# Varying a minibinder against a U2A'/phosphoprotein 32 family protein

The starting design was a 78-residue minibinder set edge-on against a strand of its target, a U2A'/phosphoprotein 32 family A C-terminal domain-containing protein from Euteleostomi. All structures and binding effects here were computed rather than measured, and may be mistaken.

Target sequence: HTALVRELSQQGAQDLPEPSYKIPVIENLGATLDQFDAIDFSDNEIRKLDGFPLLRRLKTLLMNNNRICRIGENLEQALPSLTELILTNNNIAELGELDPLSSIKSLTYLSVLRNPVTNKKHYRLYLIHKVPQVRVLDFQKVKLKLQSRGWPANRQKENWAFPRGRGGN

Starting binder: MSRAEAARLAERIRASGRSSMLVAVTPFRDRDGEPALATEYAFYDPERNRLAYIIKKSKVATGRPFRLRAKIFDLEEQ

Structure prediction before any mutation:
């Protein structure tokens, strides 16, 4: 990144063309971030999913490869339009840590793959019931359960054998 | 960007009295072959001693941003 900055600086003041773009001086990080439909914070060392300013436009939040072990309880207030949350390869270990996600009513796509919590007994069924607005969990469609026993609900009955851990790859 | 480079950048931002700095602008072509810009910013949060390094992608023709990537550096835990 420094090579481009050096090139622009070396043009000299008397021959430097004005950039055709304007980059505003940013005094408020919240206003800056609320310009995007998607934000990618992957590959950081974030431990807690919270602290967001109000981001009305944000629909997709990628948090892959962090160290998240806790999720903030008021996340829906900061991220009212959040639709897709990808937490693949983090450190969430207990089913109850996922409970705050239930309040994010717009949440449709969720991944918690490669978190310790995926090894908990009844993990997938827990999340399907706790966060019923999610339609794709861990990149697999959540099959809507019919109240009937049998077809066409993929042989899904209310007394299912609970899914075994998938190994969260 | 290394953690050492992030620490130096945070010091420059703090000394400037501002909360952010423009680091680079790189033109490229997006997946549709249209001209775009990748603009790199750094934001410093002194209360957490944390630098956020931001890459914003926008369309040249409209100026419309479409993607943000951010990497966060915790410079000191004290």
């Amino acid at each position: 990144h420094t090579a481009l900055v050096r090139e622009l600086s070396q043009q000299g003041a008397q021959d430097l063309p004005e950039p055709s773009y304007k980059i505003p001086v940013i005094e408020n990080l919240g206003a800056t971030l609320d310009q995007f439909d998607a934000i990618d914070f992957s590959d950081n060392e974030i431990r807690k999913l919270d602290g967001f300013p109000l981001l009305r436009r944000l629909k997709t939040l990628l948090m892959n490869n962090n160290r998240i072990c806790r999720i903030g309880e008021n996340l829906e207030q900061a991220l009212p339009s959040l639709t897709e949350l990808i937490l693949t390869n983090n450190n969430i270990a207990e089913l109850g840590e996922l409970d705050p996600l239930s309040s994010i009513k717009s949440l449709t796509y969720l991944s918690v793959l490669r978190n310790p919590v995926t090894n908990k007994k009844h993990y997938r069924l827990y999340l399907i019931h706790k966060v019923p607005q999610v339609r794709v969990l861990d990149f697999q469609k959540v099959k809507l359960k019919l109240q009937s026993r049998g077809w066409p609900a993929n042989r899904q009955k209310e007394n299912w054998a609970f899914p075994r851990g998938r190994g969260g790859n | 960007m290394s953690r050492a480079e992030a620490a130096r950048l945070a010091e420059r931002i703090r000394a400037s009295g501002r909360s952010s700095m423009l680091v680079a602008v790189t033109p490229f072509r997006d997946r549709d072959g249209e001209p775009a810009l990748a603009t790199e910013y750094a934001f410093y949060d002194p209360e957490r001693n944390r630098l956020a390094y931001i890459i914003k992608k926008s369309k040249v023709a409209t100026g419309r941003p479409f993607r943000l990537r951010a990497k966060i550096f915790d410079l000191e835990e004290q």

The binder's fourth strand paired with the backbone of target Asp40 through Leu68 and Ala70. Along that strand, Arg67 formed a salt bridge with target Asp40, and Arg69 with both Asp40 and Asp43. Binder Lys56, Pro65 and Leu68 gathered around target Phe36, while Tyr41 and Phe43, on the second strand, leaned on a patch made of target Ile23, Ile26 and Leu29.

## Step 1: Leu68Val

Per the model, Leu68Val probably impaired recognition of the target. The leucine had reached from the fourth strand to target Leu33, Phe36 and Ile39, whereas the variant could not be placed reliably. Valine, shorter and branched near the backbone, presumably fell short of that hydrophobic patch.

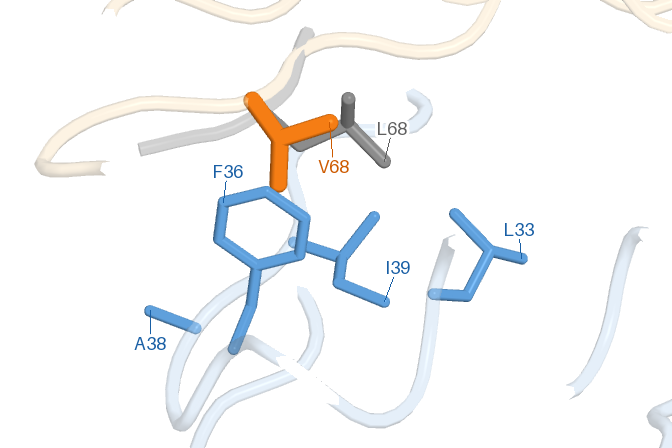
Leu68Val, with the old side chain gray, the new one orange, and target Leu33, Phe36, Ala38 and Ile39 blue. Dashes in these pictures mark polar contacts in a single prediction; the text goes by what most predictions agree on, which may be fewer bonds.

## Step 2: Pro65Ile

Predicted binding after Pro65Ile deteriorated. The proline had rested on target Phe36 from the loop entering the fourth strand, and isoleucine gave no dependable pose. Both are nonpolar, so the ring's shape or its restraint on the backbone may have mattered.

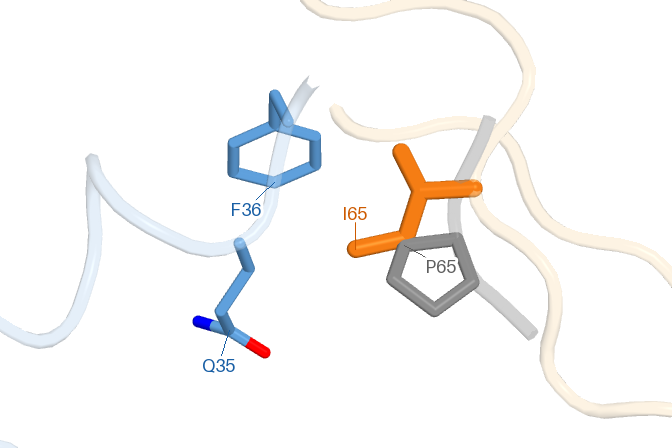
Pro65Ile overlaid on the earlier pose, beside target Gln35 and Phe36.

## Step 3: Lys56Glu

As a variant of the current lead, Lys56Glu was a weaker predicted binder. This third-strand lysine had lain against target Phe36; with glutamate, the docking became uncertain. A shorter chain ending in a carboxylate is plausibly a poorer neighbour for an aromatic ring.

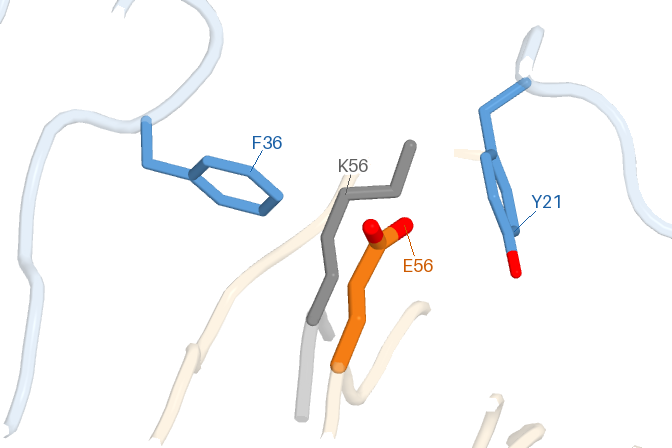
Lys56Glu beside target Tyr21 and Phe36.

## Step 4: Ala70Leu

For modelled binding, Ala70Leu was beneficial, and the variant became the current lead. Leucine kept alanine's backbone hydrogen bonds to target Asp40 and Asn44 but lost its contact with Phe41, and the binder adopted a different pose. No new leucine contact explained the gain.

In this arrangement, binder Tyr41 had no steady partner, Phe43 lay on target Pro19, and Arg67 touched target Ala38 instead of bridging to Asp40.

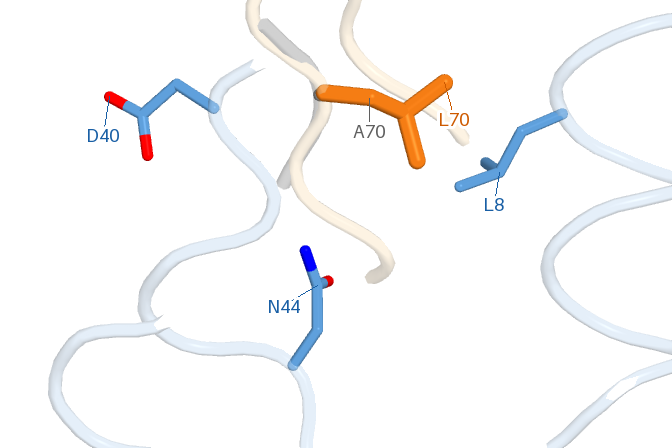
Ala70Leu near target Leu8, Asp40 and Asn44, with the old binder overlaid on the new pose.

## Step 5: Glu47Asp + Arg64His

The computed effect of Glu47Asp + Arg64His on binding was negative. Of these two binder loop residues, Glu47 had made no lasting contact, while Arg64 had sat near the like charge of target Arg57. The variant had no clear placement, and the loss could not be assigned to either edit.

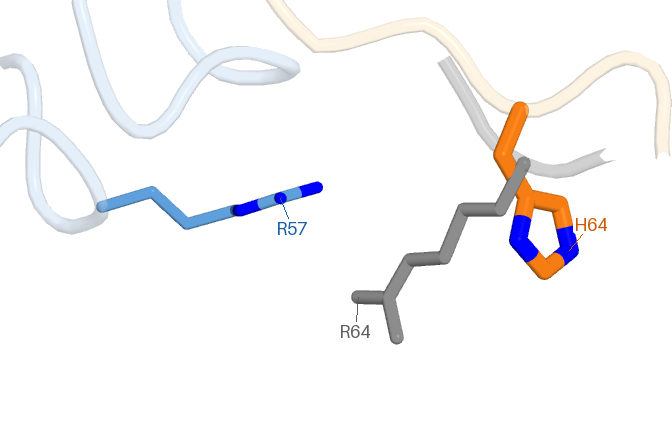
Arg64His near target Arg57.

## Step 6: Arg64Asp

According to the model, Arg64Asp probably weakened recognition. On paper, an acid should have turned repulsion from target Arg57 into attraction, yet no trustworthy complex emerged. The current lead's contacts did not account for this.

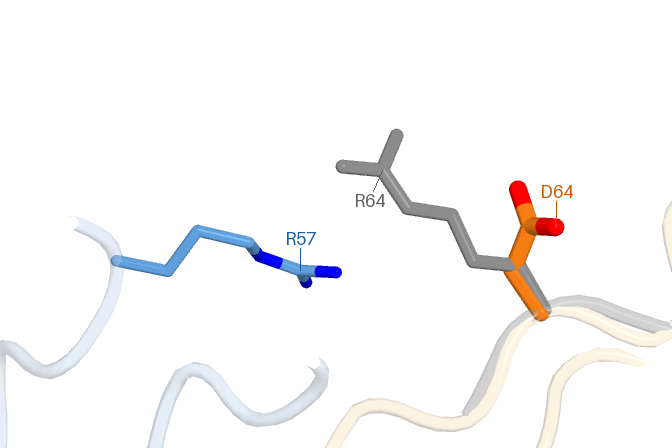
Arg64Asp superposed on the earlier pose, near target Arg57.

## Step 7: Arg64Glu

After Arg64Glu, predicted binding deteriorated sharply. Glutamate offered more reach toward target Arg57 than aspartate, but the pose was again unresolved. Charge reversal seemed unhelpful at either length.

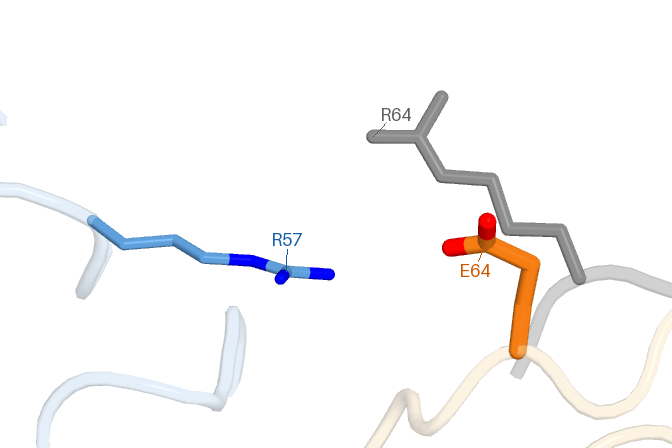
Arg64Glu with target Arg57.

## Step 8: Leu70Arg

Leu70Arg gave a weaker predicted binder than the current lead. The leucine's backbone had bonded to target Asp40 and Asn44, whereas the variant found no convincing fit. Arginine can make the same backbone bonds, which suggested that its charge or length was the difficulty.

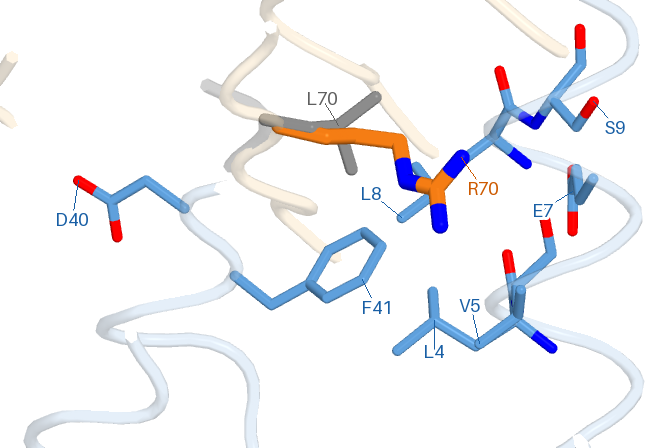
Leu70Arg overlaid on the earlier pose, among target residues including Leu4, Leu8, Asp40 and Phe41.

## Step 9: Arg69His

For computed binding, Arg69His was detrimental. The fourth-strand arginine had lain across target Asp40 and formed salt bridges with it and Asp43; histidine left the placement in doubt. Being shorter and mostly uncharged, it probably could not serve that acidic pair.

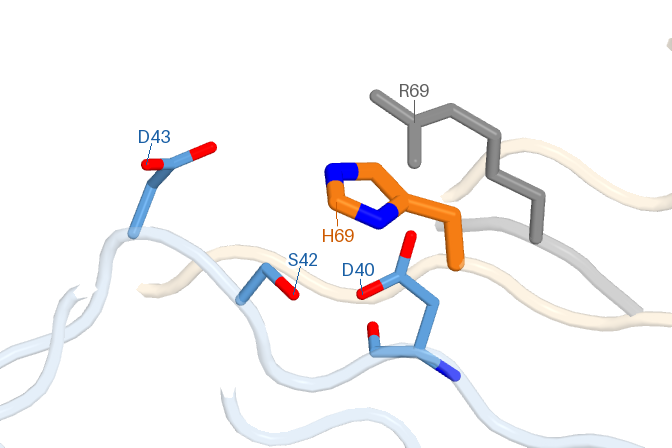
Arg69His beside target Asp40, Ser42 and Asp43.

## Step 10: Arg64Tyr

The predicted effect of Arg64Tyr was strongly negative. Tyrosine removed the like charge near target Arg57 but yielded no settled pose. With acidic and aromatic replacements both faring worse, arginine apparently supplied something to this loop that outweighed any repulsion.

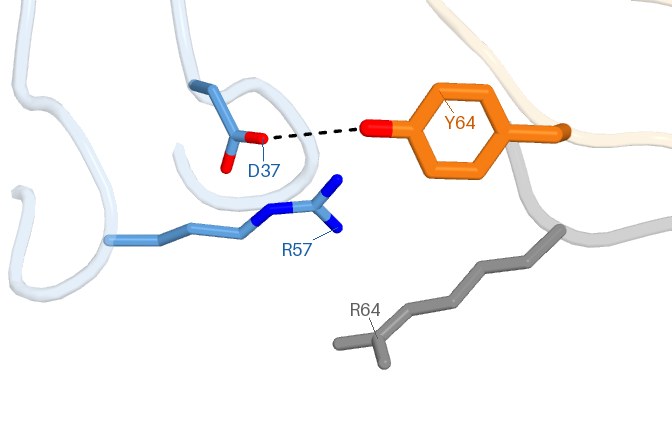
Arg64Tyr near target Asp37 and Arg57.

## Step 11: Tyr41Val + Ile72Leu

Per the model, Tyr41Val + Ile72Leu probably impaired recognition. Binder Tyr41 had lacked a steady partner, and Ile72, on the fourth strand, had held target Asn44 through its backbone. The variant could not be docked with confidence, and these contacts neither explained the loss nor singled out an edit.

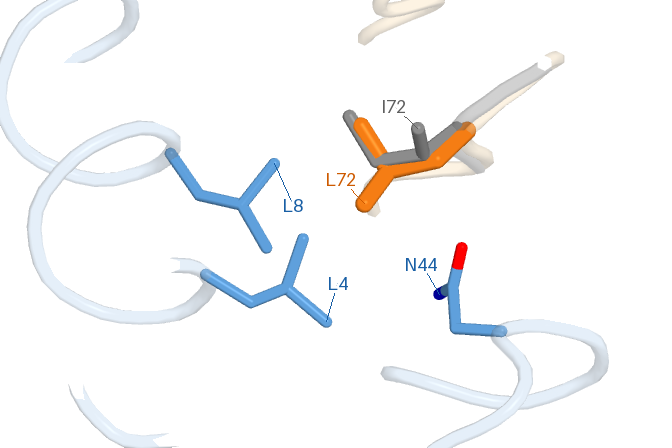
Ile72Leu superposed on the earlier pose, near target Leu4, Leu8 and Asn44.

## Step 12: Leu70Lys

Modelled binding after Leu70Lys deteriorated greatly. Leucine's backbone bonds to target Asp40 and Asn44 gave way to an ill-defined complex, as with arginine. Both results suggested that a long, charged chain was unwelcome near the nonpolar target residues Leu4, Leu8 and Phe41.

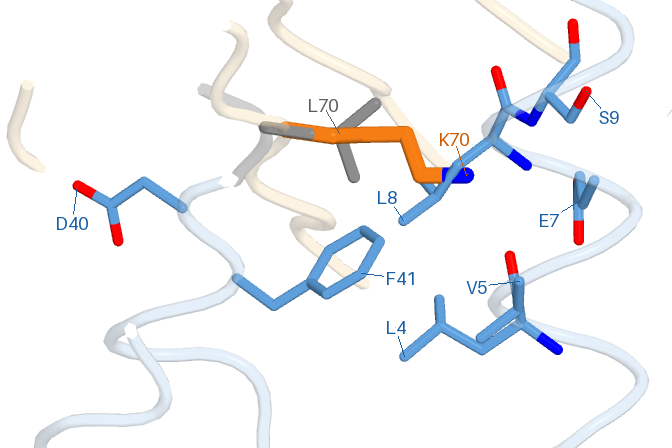
Leu70Lys overlaid on the earlier pose, among target residues including Leu4, Leu8, Asp40 and Phe41.

## Step 13: Leu68Gln

Compared with the current lead, Leu68Gln was a far weaker predicted binder. Leucine had nestled against target Phe36 and Ile39 while its backbone paired with Ala38 and Asp40; glutamine gave no reliable arrangement. Together with the valine result, this implied a need for both reach and hydrophobicity.

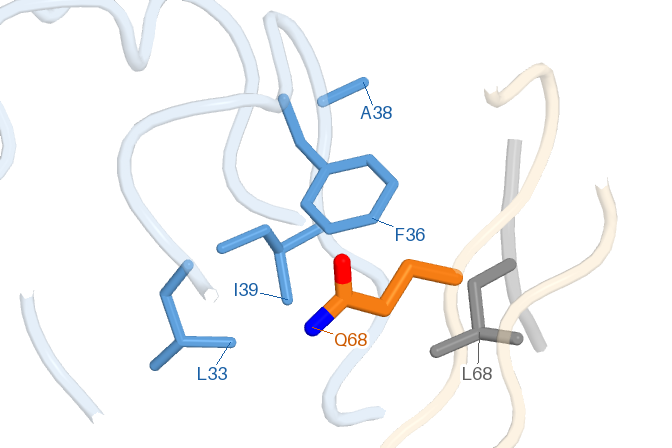
Leu68Gln beside target Leu33, Phe36, Ala38 and Ile39.

## Step 14: Phe43Ser

For predicted binding, Phe43Ser was highly beneficial, and it joined Ala70Leu in the current lead. The second-strand phenylalanine had leaned on target Pro19, whereas serine made no persistent contact, and the pose shifted. Removing the bulky ring may have let the rest of the sheet seat better.

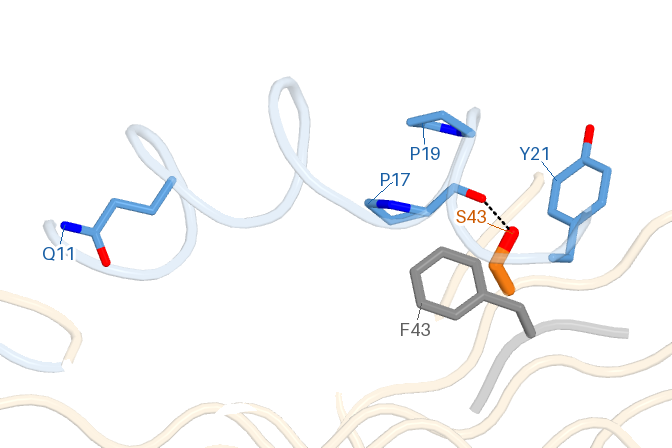
Phe43Ser with target Gln11, Pro17, Pro19 and Tyr21.

## Step 15: Arg67Phe

The computed effect of Arg67Phe was positive, and the edit was carried forward. Arginine had touched only target Ala38, while phenylalanine covered both Ala38 and Asp40. The pose shifted again, and the backbone of binder Pro65 gained a hydrogen bond to target Arg57. A flat ring plausibly lay better across the paired strands than a flexible, charged chain.

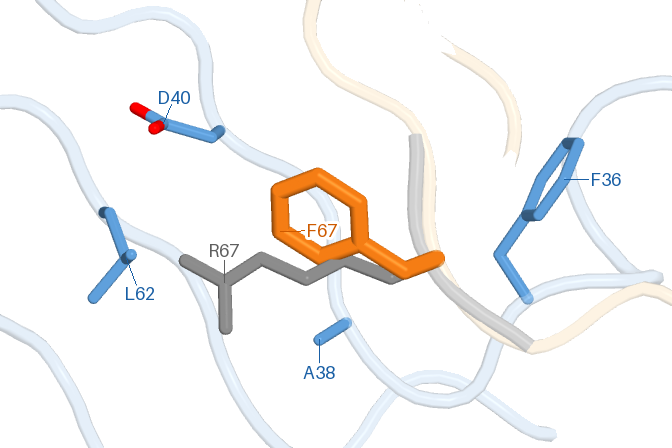
Arg67Phe with target Phe36, Ala38, Asp40 and Leu62.

## Step 16: Lys56Ile + Glu77Lys

According to the model, Lys56Ile + Glu77Lys probably enhanced recognition, and both edits were kept. Ile56 retained lysine's contact with target Phe36 and added Tyr21, while binder loop position 77 had no steady partner before or after. Elsewhere, binder Pro65 met target Tyr21 and Ile72 met target Leu4, although Arg50 left target Gln11. A nonpolar residue against two aromatic rings makes chemical sense, but neither edit was tested alone.

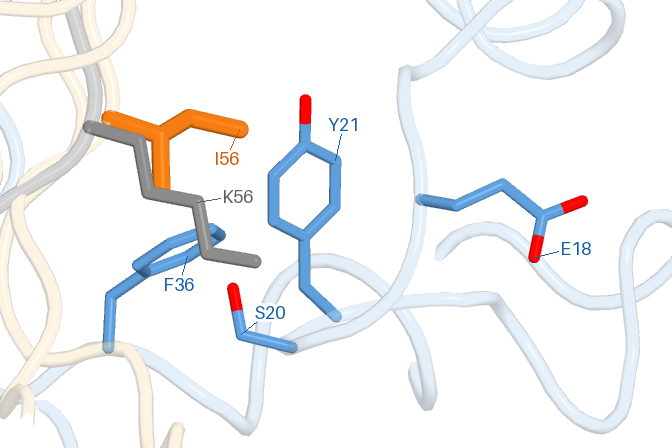
Lys56Ile with target Glu18, Ser20, Tyr21 and Phe36.

## The final design

The best design combined Phe43Ser + Lys56Ile + Arg67Phe + Ala70Leu + Glu77Lys. It was predicted to bind far better than the start, with a confidently modelled interface.

Final binder: MSRAEAARLAERIRASGRSSMLVAVTPFRDRDGEPALATEYASYDPERNRLAYIIIKSKVATGRPFFLRLKIFDLEKQ

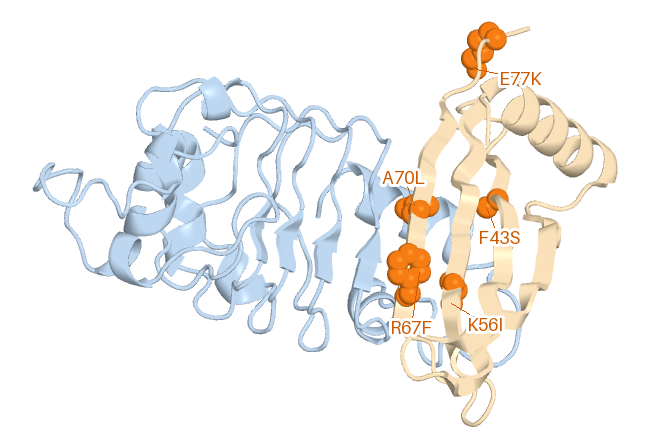
The final complex, with the target pale blue, the binder pale orange and side chains that differ from the start as orange spheres.

## What this target wants from a binder

The predictions favor an edge strand, binder residues 66 to 72, whose backbone bonds to target Asp37, Ala38, Asp40 and Asn44. On one face they favor hydrophobic side chains: Leu68 against target Phe36 and Ile39, Leu70 against Leu4 and Phe41, and Ile72 against Leu4. On the other, they favor an aromatic ring at 67, over target Ala38 and Asp40, and arginine at 69 for Asp40 and Asp43.

Beside that strand, nonpolar binder Ile56 and Pro65 cover target Tyr21 and Phe36, while Tyr41 rests on target Leu16, Pro17 and Tyr21. Serine is preferred to phenylalanine at binder position 43, where it ultimately bonded to the backbone of target Gln11. Binder Arg64 is worth keeping despite the nearby target Arg57; its salt bridge to target Asp37 in the final complex is one possible reason.

In the binder, the predictions argue against shortening Leu68 or making it polar, placing a positive charge at 70 or an acid at 56, and giving up Pro65, Arg64 or Arg69.